The target is the archaeal small ribosomal subunit protein uS17: MAKDIGLDIPEPTKECDDINCPFHGELPVRGQIHVGTVVSAKMDRTVVIQQRREKLINKYQRYEKRQSKIHAHNPPCIDAKVGDIVTIAECRPLSKTKSYVVVKAEVKA

The starting design is an antibody Fv: VH: EVQLLESGGGLVQPGGSLRLSCAASGFTSDYSALSWVRQAPGKGLEWVSAIDLKNGNIYYADSVKGRFTISRDNSKNTLYLQMNSLRDEDTAVYYCAKAVTYLLMFRFDDWGQGTLVTVSS VL: DIQMTQSPSSLSASVGDRVTITCQASQDIDFYLNWYQQRPGKAPKLLIFEAKYRMTGVPSRFSGSGSGTDFTFTISSLQPEDIATYYCQQDDSLPPTFGQGTKLEIK

Computed backbone of the complex, before any changes:
């Protein structure tokens, strides 16, 4: 049975044995949440996320053009793929560049 | 595995009606929309309508507003397109597509085989 | 509505050739551009999203580039199975709109 991670996010239907899984392992998550698209999944249990900007910013037609990429841990129970929209939550640093973990993606049968 | 299967296409006279169905499975409602995209014979792709599966918001192309109604039966995982007041220019293959959606994105990741609608005297 | 204009409308090329297709948006769409392949008699298939990222399973000979209003899709070494019509599509703003398509044939 997956742990309650303290966010309003449904638990994954798969189980995993990853110690860095917030649901099935020992990784606590913090309240900082981001949503974005997986643009790379080349590294083991790691995805790179590109954030989509808020609609309000586009409405004003005045914003900085920034590409924001975040490295996140990808638990096997979620196993996010390139192209997926994912929710990531802040966690303790897992490596020099990785301090987020995927907590939601589309469930694929 | 995402599965999309359209049905209900056929021949209909101008001014007539037709209802298309799409059996849809293999994905969750988060970050997903179901959509109709059509392609007239020998022509390009034109988006028709979509329903966001998380919040239920419905969107239509201007060319079909007031004539077409998109709906969904959650108990049967079926998407519908009710097409009324059909015109010659509505002749097309109609694709059911699963879109990834977030912040006004509609990216069509998975497509059915299509069903042909012919509007002809 | 954002109009998407593709060039060329059709082309023929030989196996092994480098093929380039362009797509121009009527307004700045940042990087919110997708490329689809539609083989004859088949449904479209998403190849590239956000201008340059390949979907899983898409061969590395397919690539995309550009931002703002001008975008390019490239097949680095054309293969026989690449016979298709290719479409760009913006997902920056509703309604989502497609280019008119580029029909690619092997000579």
């Amino acid at each position: 049975m997956a742990k309650d991670i303290g966010l309003d996010i449904p638990e994954p239907t798969k189980e995993c044995d990853d110690i860095n899984c917030p649901f099935h392992g020992e990784l606590p998550v913090r309240g900082q949440i981001h949503v974005g698209t997986v643009v790379s999944a080349k590294m083991d249990r790691t995805v790179v996320i590109q954030q989509r900007r808020e609609k309000l910013i586009n409405k004003y037609q005045r914003y900085e053009k920034r590409q924001s990429k975040i490295h996140a841990h990808n638990p096997p129970c979620i196993d996010a793929k390139v192209g997926d929209i994912v929710t990531i939550a802040e966690c303790r640093p897992l490596s020099k560049t990785k301090s987020y973990v995927v907590v939601k993606a589309e469930v694929k049968a | 595995e995402v599965q999309l299967l359209e049905s209900g296409g056929g021949l209909v006279q101008p001014g007539g009606s037709l209802r298309l169905s799409c059996a849809a499975s293999g994905f969750t409602s988060d970050y997903s929309a179901l959509s109709w995209v059509r392609q007239a014979p020998g022509k390009g792709l034109e988006w028709v309508s979509a329903i966001d599966l998380k919040n239920g918001n419905i969107y239509y192309a201007d060319s079909v507003k007031g004539r077409f109604t998109i709906s969904r039966d959650n108990s049967k995982n079926t998407l519908y397109l009710q097409m009324n007041s059909l015109r010659d220019e509505d002749t097309a293959v109609y694709y059911c597509a699963k879109a990834v959606t977030y912040l006004l994105m509609f990216r069509f990741d998975d497509w059915g085989q299509g069903t042909l609608v012919t509007v002809s005297s | 509505d954002i109009q998407m204009t593709q060039s060329p409308s059709s082309l023929s090329a030989s196996v092994g050739d480098r093929v380039t297709i362009t797509c121009q948006a009527s307004q700045d769409i940042d990087f919110y551009l997708n490329w689809y392949q539609q083989r004859p008699g088949k449904a479209p298939k998403l190849l590239i999203f956000e201008a340059k990222y390949r979907m899983t399973g898409v061969p590395s000979r397919f690539s995309g580039s550009g931002s703002g209003t001008d975008f390019t899709f490239t097949i680095s070494s054309l293969q026989p199975e690449d016979i298709a019509t290719y479409y760009c599509q913006q997902d920056d703003s509703l309604p989502p709109t497609f280019g008119q398509g580029t029909k690619l044939e092997i000579k």

All structures and binding outcomes here are computed, not measured. Numbering runs sequentially along each chain; binder residues are marked VH or VL, and unmarked residues are the target's.

The Fv sits mainly on target strands. VH Tyr31 and VH Val100 lie against Ile85, VL Phe49 and VL Tyr53 cover Val39, and VL Asp91 forms a salt bridge with Arg52.

## Mutant 1

VL Met55, in CDR-L2, grazes Val82 and Gly83. Claim: the VL p.Met55Pro mutant and the starting design are predicted to bind about equally. True or false?

Result: False; the mutant is predicted to bind better and becomes the running best. Proline only brushes Val82, but neighbouring VL Thr56 gains two hydrogen bonds to that residue's backbone. The rigid ring probably holds the loop in a suitable shape.

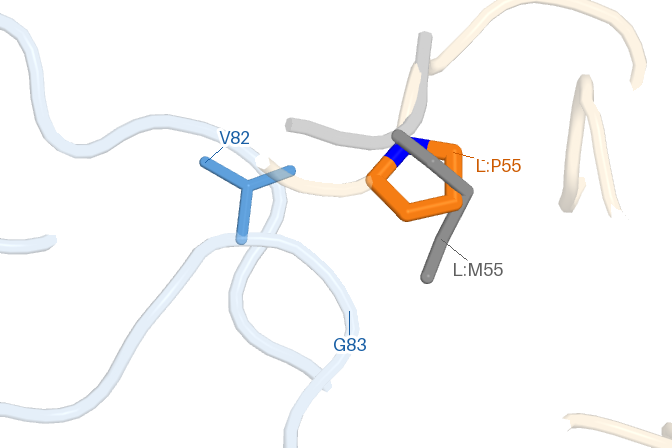
VL p.Met55Pro beside Val82 and Gly83, with the old side chain gray, the new one orange and target residues blue. Throughout, dashed lines are the polar contacts of just the one model drawn; the text goes by what most predictions agree on, which may be fewer bonds.

## Mutant 2

VH Phe27 (CDR-H1) grazes Val107. In CDR-H3, VH Leu103 contacts Arg52 and Glu54, and VH Asp109 brushes Gly83. Assume VH p.Phe27Leu, VH p.Leu103Gly and VH p.Asp109Tyr are introduced. Is binding predicted to drop?

Result: No, it is predicted to rise, and all three are carried forward. VH Leu27 and VH Gly103 make no lasting contact, but VH Tyr109 hydrogen-bonds to the Gly83 backbone and lies across Ile85, Val107, Lys108 and Ala109. CDR-H1 trades several contacts for hydrogen bonds from VH Thr28 to Lys104 and VH Ser29 to Glu106. The tyrosine's broad coverage plausibly helps, though no mutation is isolated here.

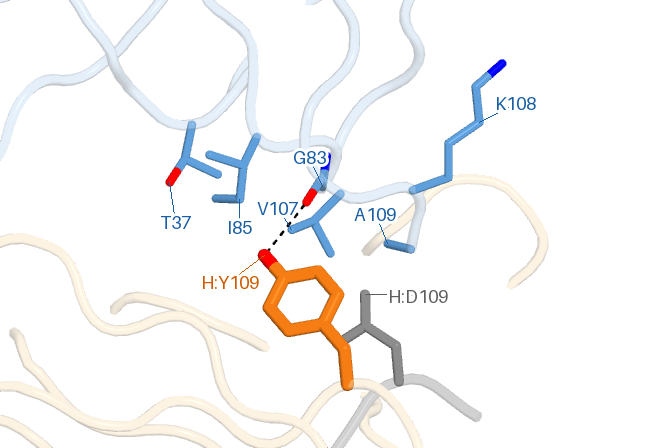
VH p.Asp109Tyr with Gly83, Ile85 and Val107.

## Mutant 3

VH Tyr102 (CDR-H3) rests on Val35, Gly36, Arg52 and Ile85 and hydrogen-bonds to Thr37. VL Tyr53 (CDR-L2) meets Val39 and hydrogen-bonds to Lys69, while VL Asp91 (CDR-L3) pairs with Arg52. Do VH p.Tyr102Trp, VL p.Tyr53Val and VL p.Asp91Glu together leave predicted binding unchanged?

Result: No, predicted binding goes down. Tryptophan keeps only Arg52 and Ile85, valine loses Lys69, and glutamate loses the salt bridge despite its matching charge. Any of these losses could contribute.

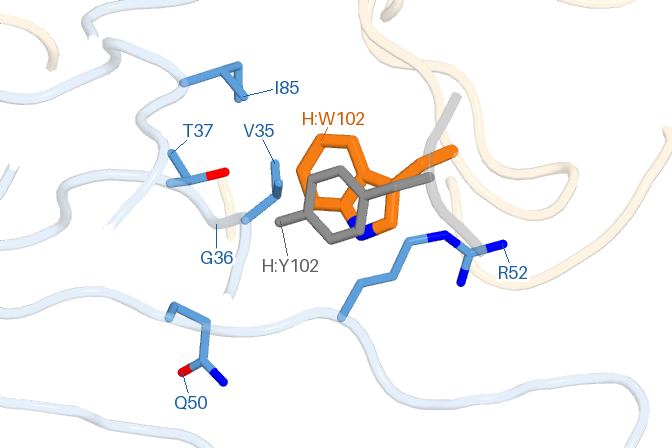
VH p.Tyr102Trp with Val35, Thr37, Arg52 and Ile85.

## Mutant 4

VL Tyr32 (CDR-L1) leans on Arg52, and framework residue VL Phe49 covers Thr37, Val39, Val82 and Gly83. VL Thr56 (CDR-L2) touches Lys81 and bonds to Val82. Classify the combined effect of VL p.Tyr32Glu, VL p.Phe49Asp and VL p.Thr56Val on predicted affinity: enhancing, neutral or detrimental?

Result: Strongly detrimental. No reliable pose emerges, so new contacts are unknown. Replacing two aromatic rings with acids probably sacrifices packing and puts charge against a largely nonpolar patch.

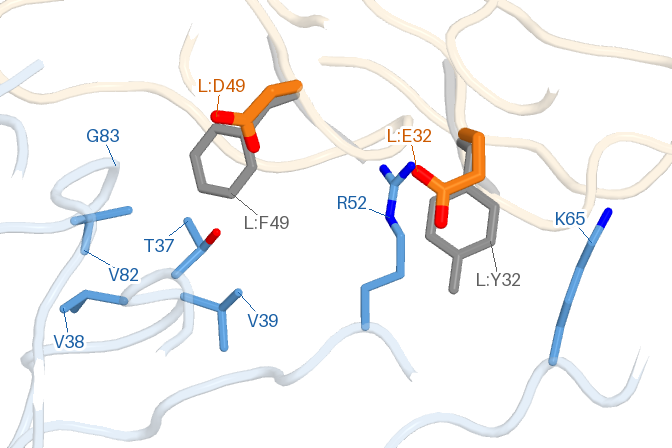
VL p.Phe49Asp and VL p.Tyr32Glu, overlaid on the earlier pose, with Val39, Arg52 and Val82.

## Mutant 5

VH Tyr102 spans Val35, Gly36, Arg52 and Ile85 and bonds to Thr37. How would you characterise the predicted outcome of VH p.Tyr102Asn?

Result: Greatly impaired predicted binding. Asparagine scarcely reaches Arg52, and packing elsewhere thins, although VH Lys98 gains a salt bridge to Glu106. A small polar side chain apparently cannot replace the ring across these strands.

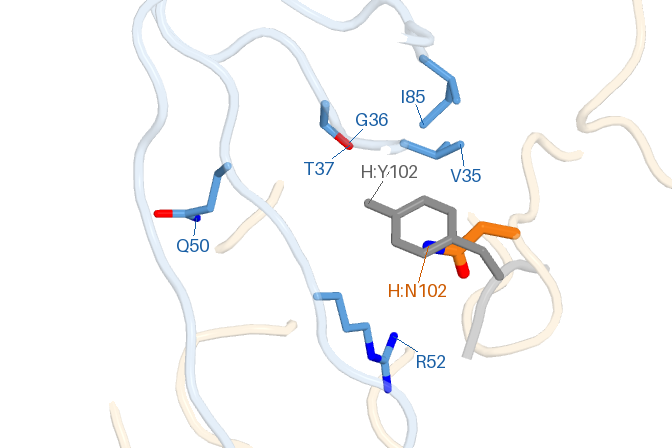
VH p.Tyr102Asn with Val35, Thr37, Arg52 and Ile85.

## Mutant 6

VH Tyr31 (CDR-H1) lies against Val35 and Glu106, VL Thr56 bonds twice to Val82, and VL Ser93 (CDR-L3) grazes Lys55. Claim: a mutant with VH p.Tyr31Arg, VL p.Thr56Ile and VL p.Ser93Pro is predicted to bind about as well as the running best. True or false?

Result: False; it is predicted to bind far worse. Arginine keeps the tyrosine's partners, isoleucine loses the side-chain bond to Val82, and proline makes no stable contact. VH Thr28 loses its Lys104 bond, while VH Asp30 pairs with Lys104 but nears the like-charged Glu106. A disturbed CDR-H1 may contribute.

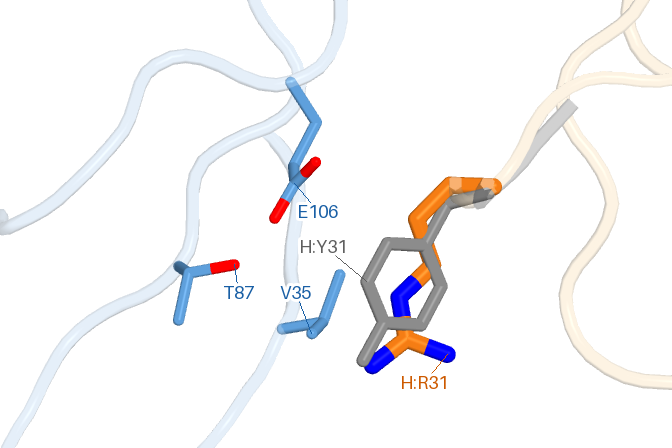
VH p.Tyr31Arg with Val35, Thr87 and Glu106.

## Mutant 7

VH Tyr109 bonds to Gly83 and covers Ile85 and Val107 through Ala109. Assume VH p.Tyr109Asn is introduced. Is binding predicted to drop?

Result: Yes, it is predicted to drop sharply. Asparagine merely skims Gly83 and Lys108. Like the original aspartate, it seems too short and polar to cover this patch.

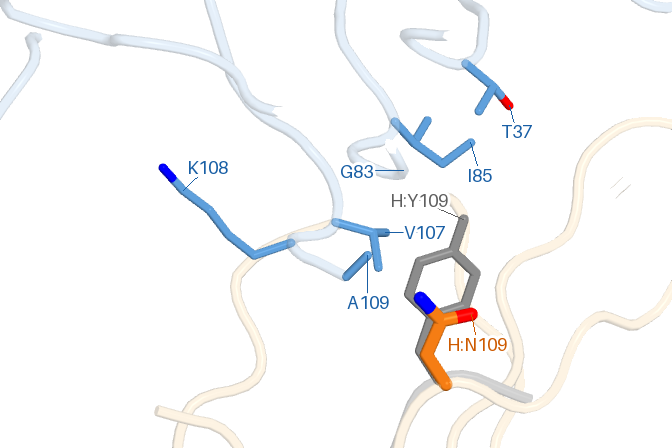
VH p.Tyr109Asn with Gly83, Ile85 and Lys108.

## Mutant 8

VH Ser29 (CDR-H1) hydrogen-bonds to Glu106, and VL Phe49 sits on Thr37, Val39, Val82 and Gly83. Do VH p.Ser29Glu and VL p.Phe49Gln together leave predicted binding unchanged?

Result: No, predicted binding falls steeply, leaving no trustworthy pose. Glutamate may repel Glu106, and glutamine may suit the valines poorly; the two effects cannot be separated.

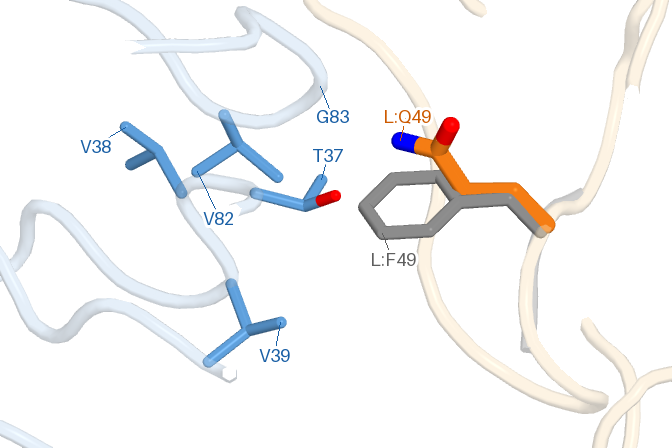
VL p.Phe49Gln, overlaid on the earlier pose, with Thr37, Val39 and Val82.

## Mutant 9

VH Tyr31 touches Val35 and Glu106, while VL Thr56 engages Lys81 and Val82. Classify the effect of VH p.Tyr31Phe with VL p.Thr56Ile on predicted affinity: enhancing, neutral or detrimental?

Result: Strongly detrimental. Phenylalanine keeps Val35 but trades Glu106 for Ile85, and CDR-H1 loses its hydrogen bonds to Lys104 and Glu106. Isoleucine keeps Lys81 and just the backbone bond to Val82. Mutant 6 shares this isoleucine, so its bulk, the CDR-H1 changes or both could be responsible.

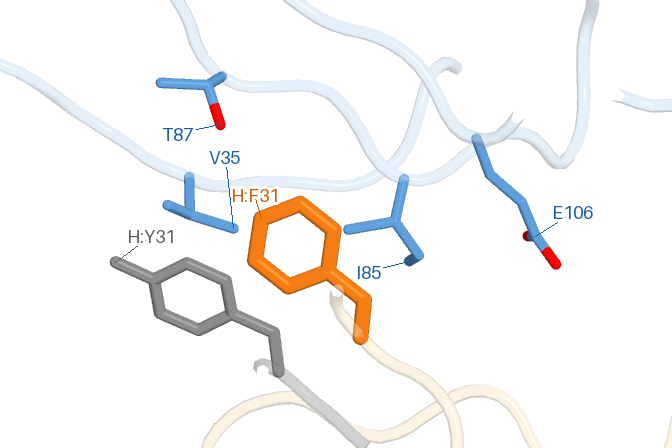
VH p.Tyr31Phe with Val35, Ile85 and Glu106.

## Mutant 10

VH Ser32 (CDR-H1) grazes Val107, and VH Leu104 (CDR-H3) has no consistent target contact. How would you characterise the predicted outcome of VH p.Ser32Val with VH p.Leu104Gly?

Result: Improved predicted binding, and both join the running best. Valine brushes Val107, glycine brushes Arg52, and VL Phe31 loses contact with Gln50. These contacts do not explain the gain; glycine perhaps lets CDR-H3 settle more comfortably.

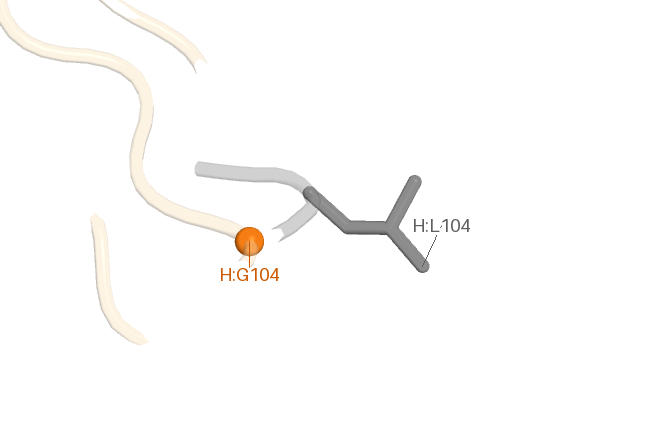
VH p.Leu104Gly, with no target residue near enough to draw.

## Mutant 11

VL Phe49 still covers Thr37, Val39, Val82 and Gly83. Claim: the VL p.Phe49Tyr mutant and the running best are predicted to bind about equally. True or false?

Result: False; the mutant is predicted to bind far worse and cannot be placed reliably. Only a hydroxyl is added, suggesting that the site lacks room or a hydrogen-bond partner for it.

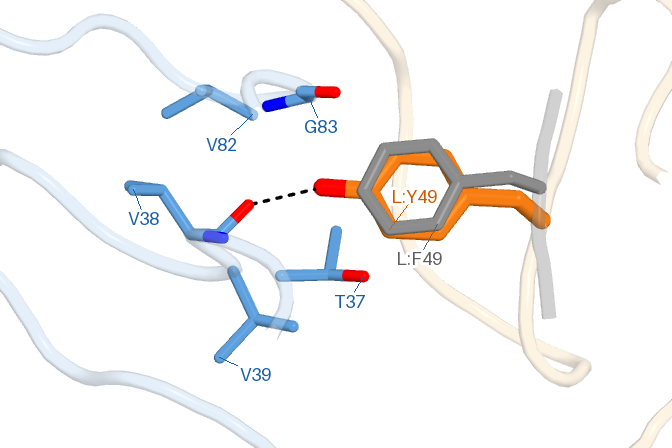
VL p.Phe49Tyr with Thr37, Val39 and Val82.

## Mutant 12

Assume VL p.Phe49Trp is introduced, replacing the same ring against Val39 and Val82. Is binding predicted to drop?

Result: Yes, it is predicted to drop sharply, again without a dependable pose. Tryptophan is largely nonpolar but bigger, so shape probably matters here alongside hydrophobicity.

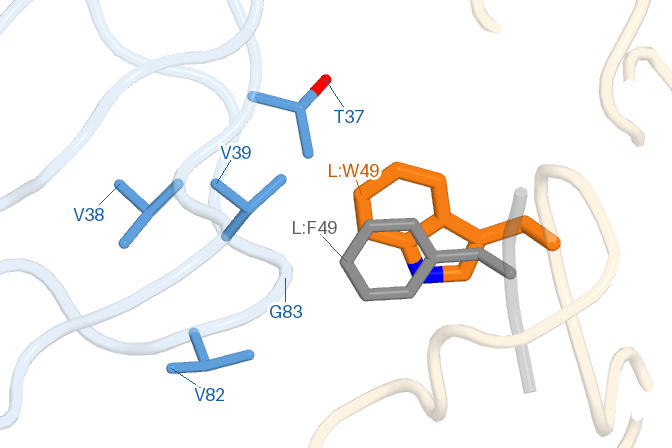
VL p.Phe49Trp with Thr37, Val39 and Val82.

## Mutant 13

VH Tyr31 touches Val35 and Glu106, and VH Val100 (CDR-H3) touches Ile85 and Val107. VH Tyr102 now supplements its packing with hydrogen bonds to both Thr37 and Gln50. Do VH p.Tyr31Leu, VH p.Val100Met and VH p.Tyr102Phe together leave predicted binding unchanged?

Result: No, predicted binding goes down, and the pose shifts. Leucine moves to Ile85, Val86 and Lys104, methionine keeps only Ile85, and phenylalanine only Arg52. Losing the anchoring hydroxyl of VH Tyr102 is one plausible cause among three mutations.

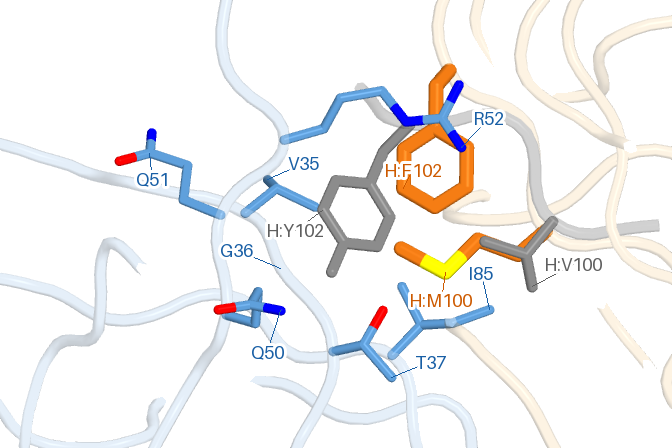
VH p.Tyr102Phe and VH p.Val100Met with Thr37, Gln50, Arg52 and Ile85.

## Mutant 14

VH Tyr109 reaches from Gly83 and Ile85 to Val107, Lys108 and Ala109. Classify the effect of VH p.Tyr109Leu on predicted affinity: enhancing, neutral or detrimental?

Result: Detrimental. Leucine retains only Ala109, and VH Arg107 loses a hydrogen bond to Thr37. Hydrophobicity alone seems insufficient without tyrosine's reach and hydroxyl.

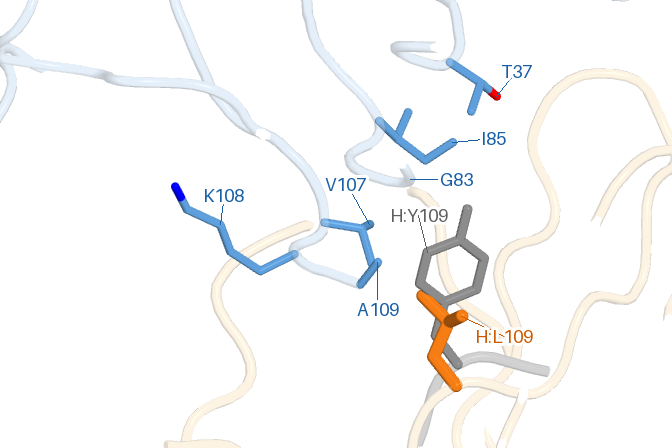
VH p.Tyr109Leu with Gly83, Ile85 and Ala109.

## Mutant 15

VL Thr56 touches Lys81 and bonds to Val82 through both backbone and side chain. How would you characterise the predicted outcome of VL p.Thr56Ser?

Result: Essentially unchanged predicted binding; the running best keeps threonine. Serine preserves the Lys81 contact and backbone bond. The side-chain bond disappears, as does that from VH Arg107 to Thr37, so both appear dispensable. Losing the Val82 side-chain bond is therefore unlikely by itself to explain the isoleucine mutants.

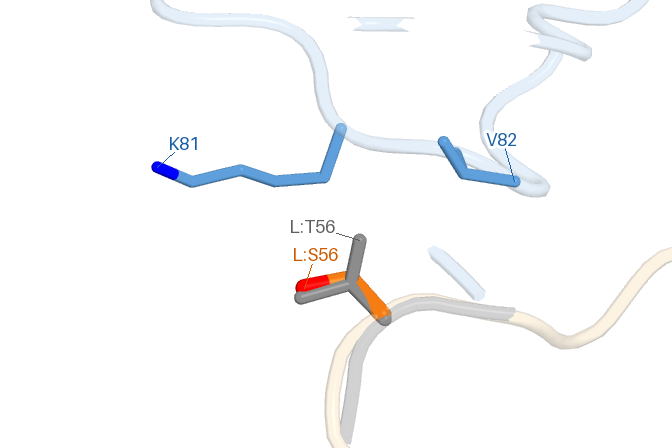
VL p.Thr56Ser with Lys81 and Val82.

## What the target wants

The overall best is mutant 10, predicted to bind far better than the start, with a confidently modelled interface. It carries VL p.Met55Pro and, in VH, p.Phe27Leu, p.Ser32Val, p.Leu103Gly, p.Leu104Gly and p.Asp109Tyr.

Its sequence: VH: EVQLLESGGGLVQPGGSLRLSCAASGLTSDYVALSWVRQAPGKGLEWVSAIDLKNGNIYYADSVKGRFTISRDNSKNTLYLQMNSLRDEDTAVYYCAKAVTYGGMFRFYDWGQGTLVTVSS VL: DIQMTQSPSSLSASVGDRVTITCQASQDIDFYLNWYQQRPGKAPKLLIFEAKYRPTGVPSRFSGSGSGTDFTFTISSLQPEDIATYYCQQDDSLPPTFGQGTKLEIK

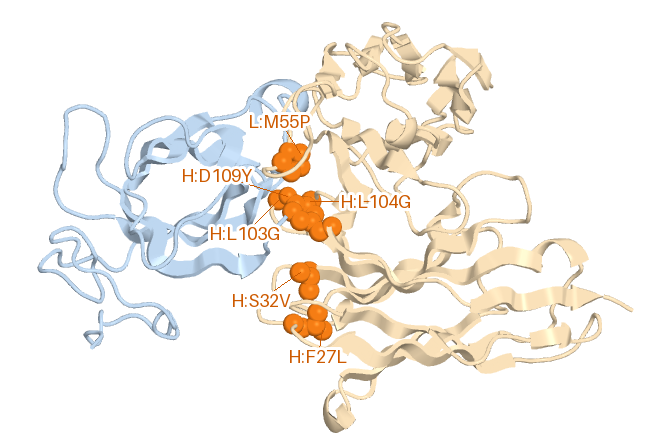
The final complex, with the target pale blue, the binder pale orange and mutated side chains as orange spheres.

The predictions favor three aromatic anchors. VH Tyr102 covers Val35 and Arg52 while bonding to Thr37 and Gln50, VH Tyr109 spans Ile85 and Val107 while bonding to Gly83, and VL Phe49 fits against Val39 and Val82. They also favor VL Pro55 followed by threonine or serine, whose backbone pairs with Val82.

Less certainly, since the evidence comes from combined mutations, they favor glycines at VH 103 and 104, VL Asp91 against Arg52, and VH Ser29 and VH Tyr31 beside Glu106. They argue against shrinking either anchoring tyrosine, or enlarging VL Phe49 by even a hydroxyl.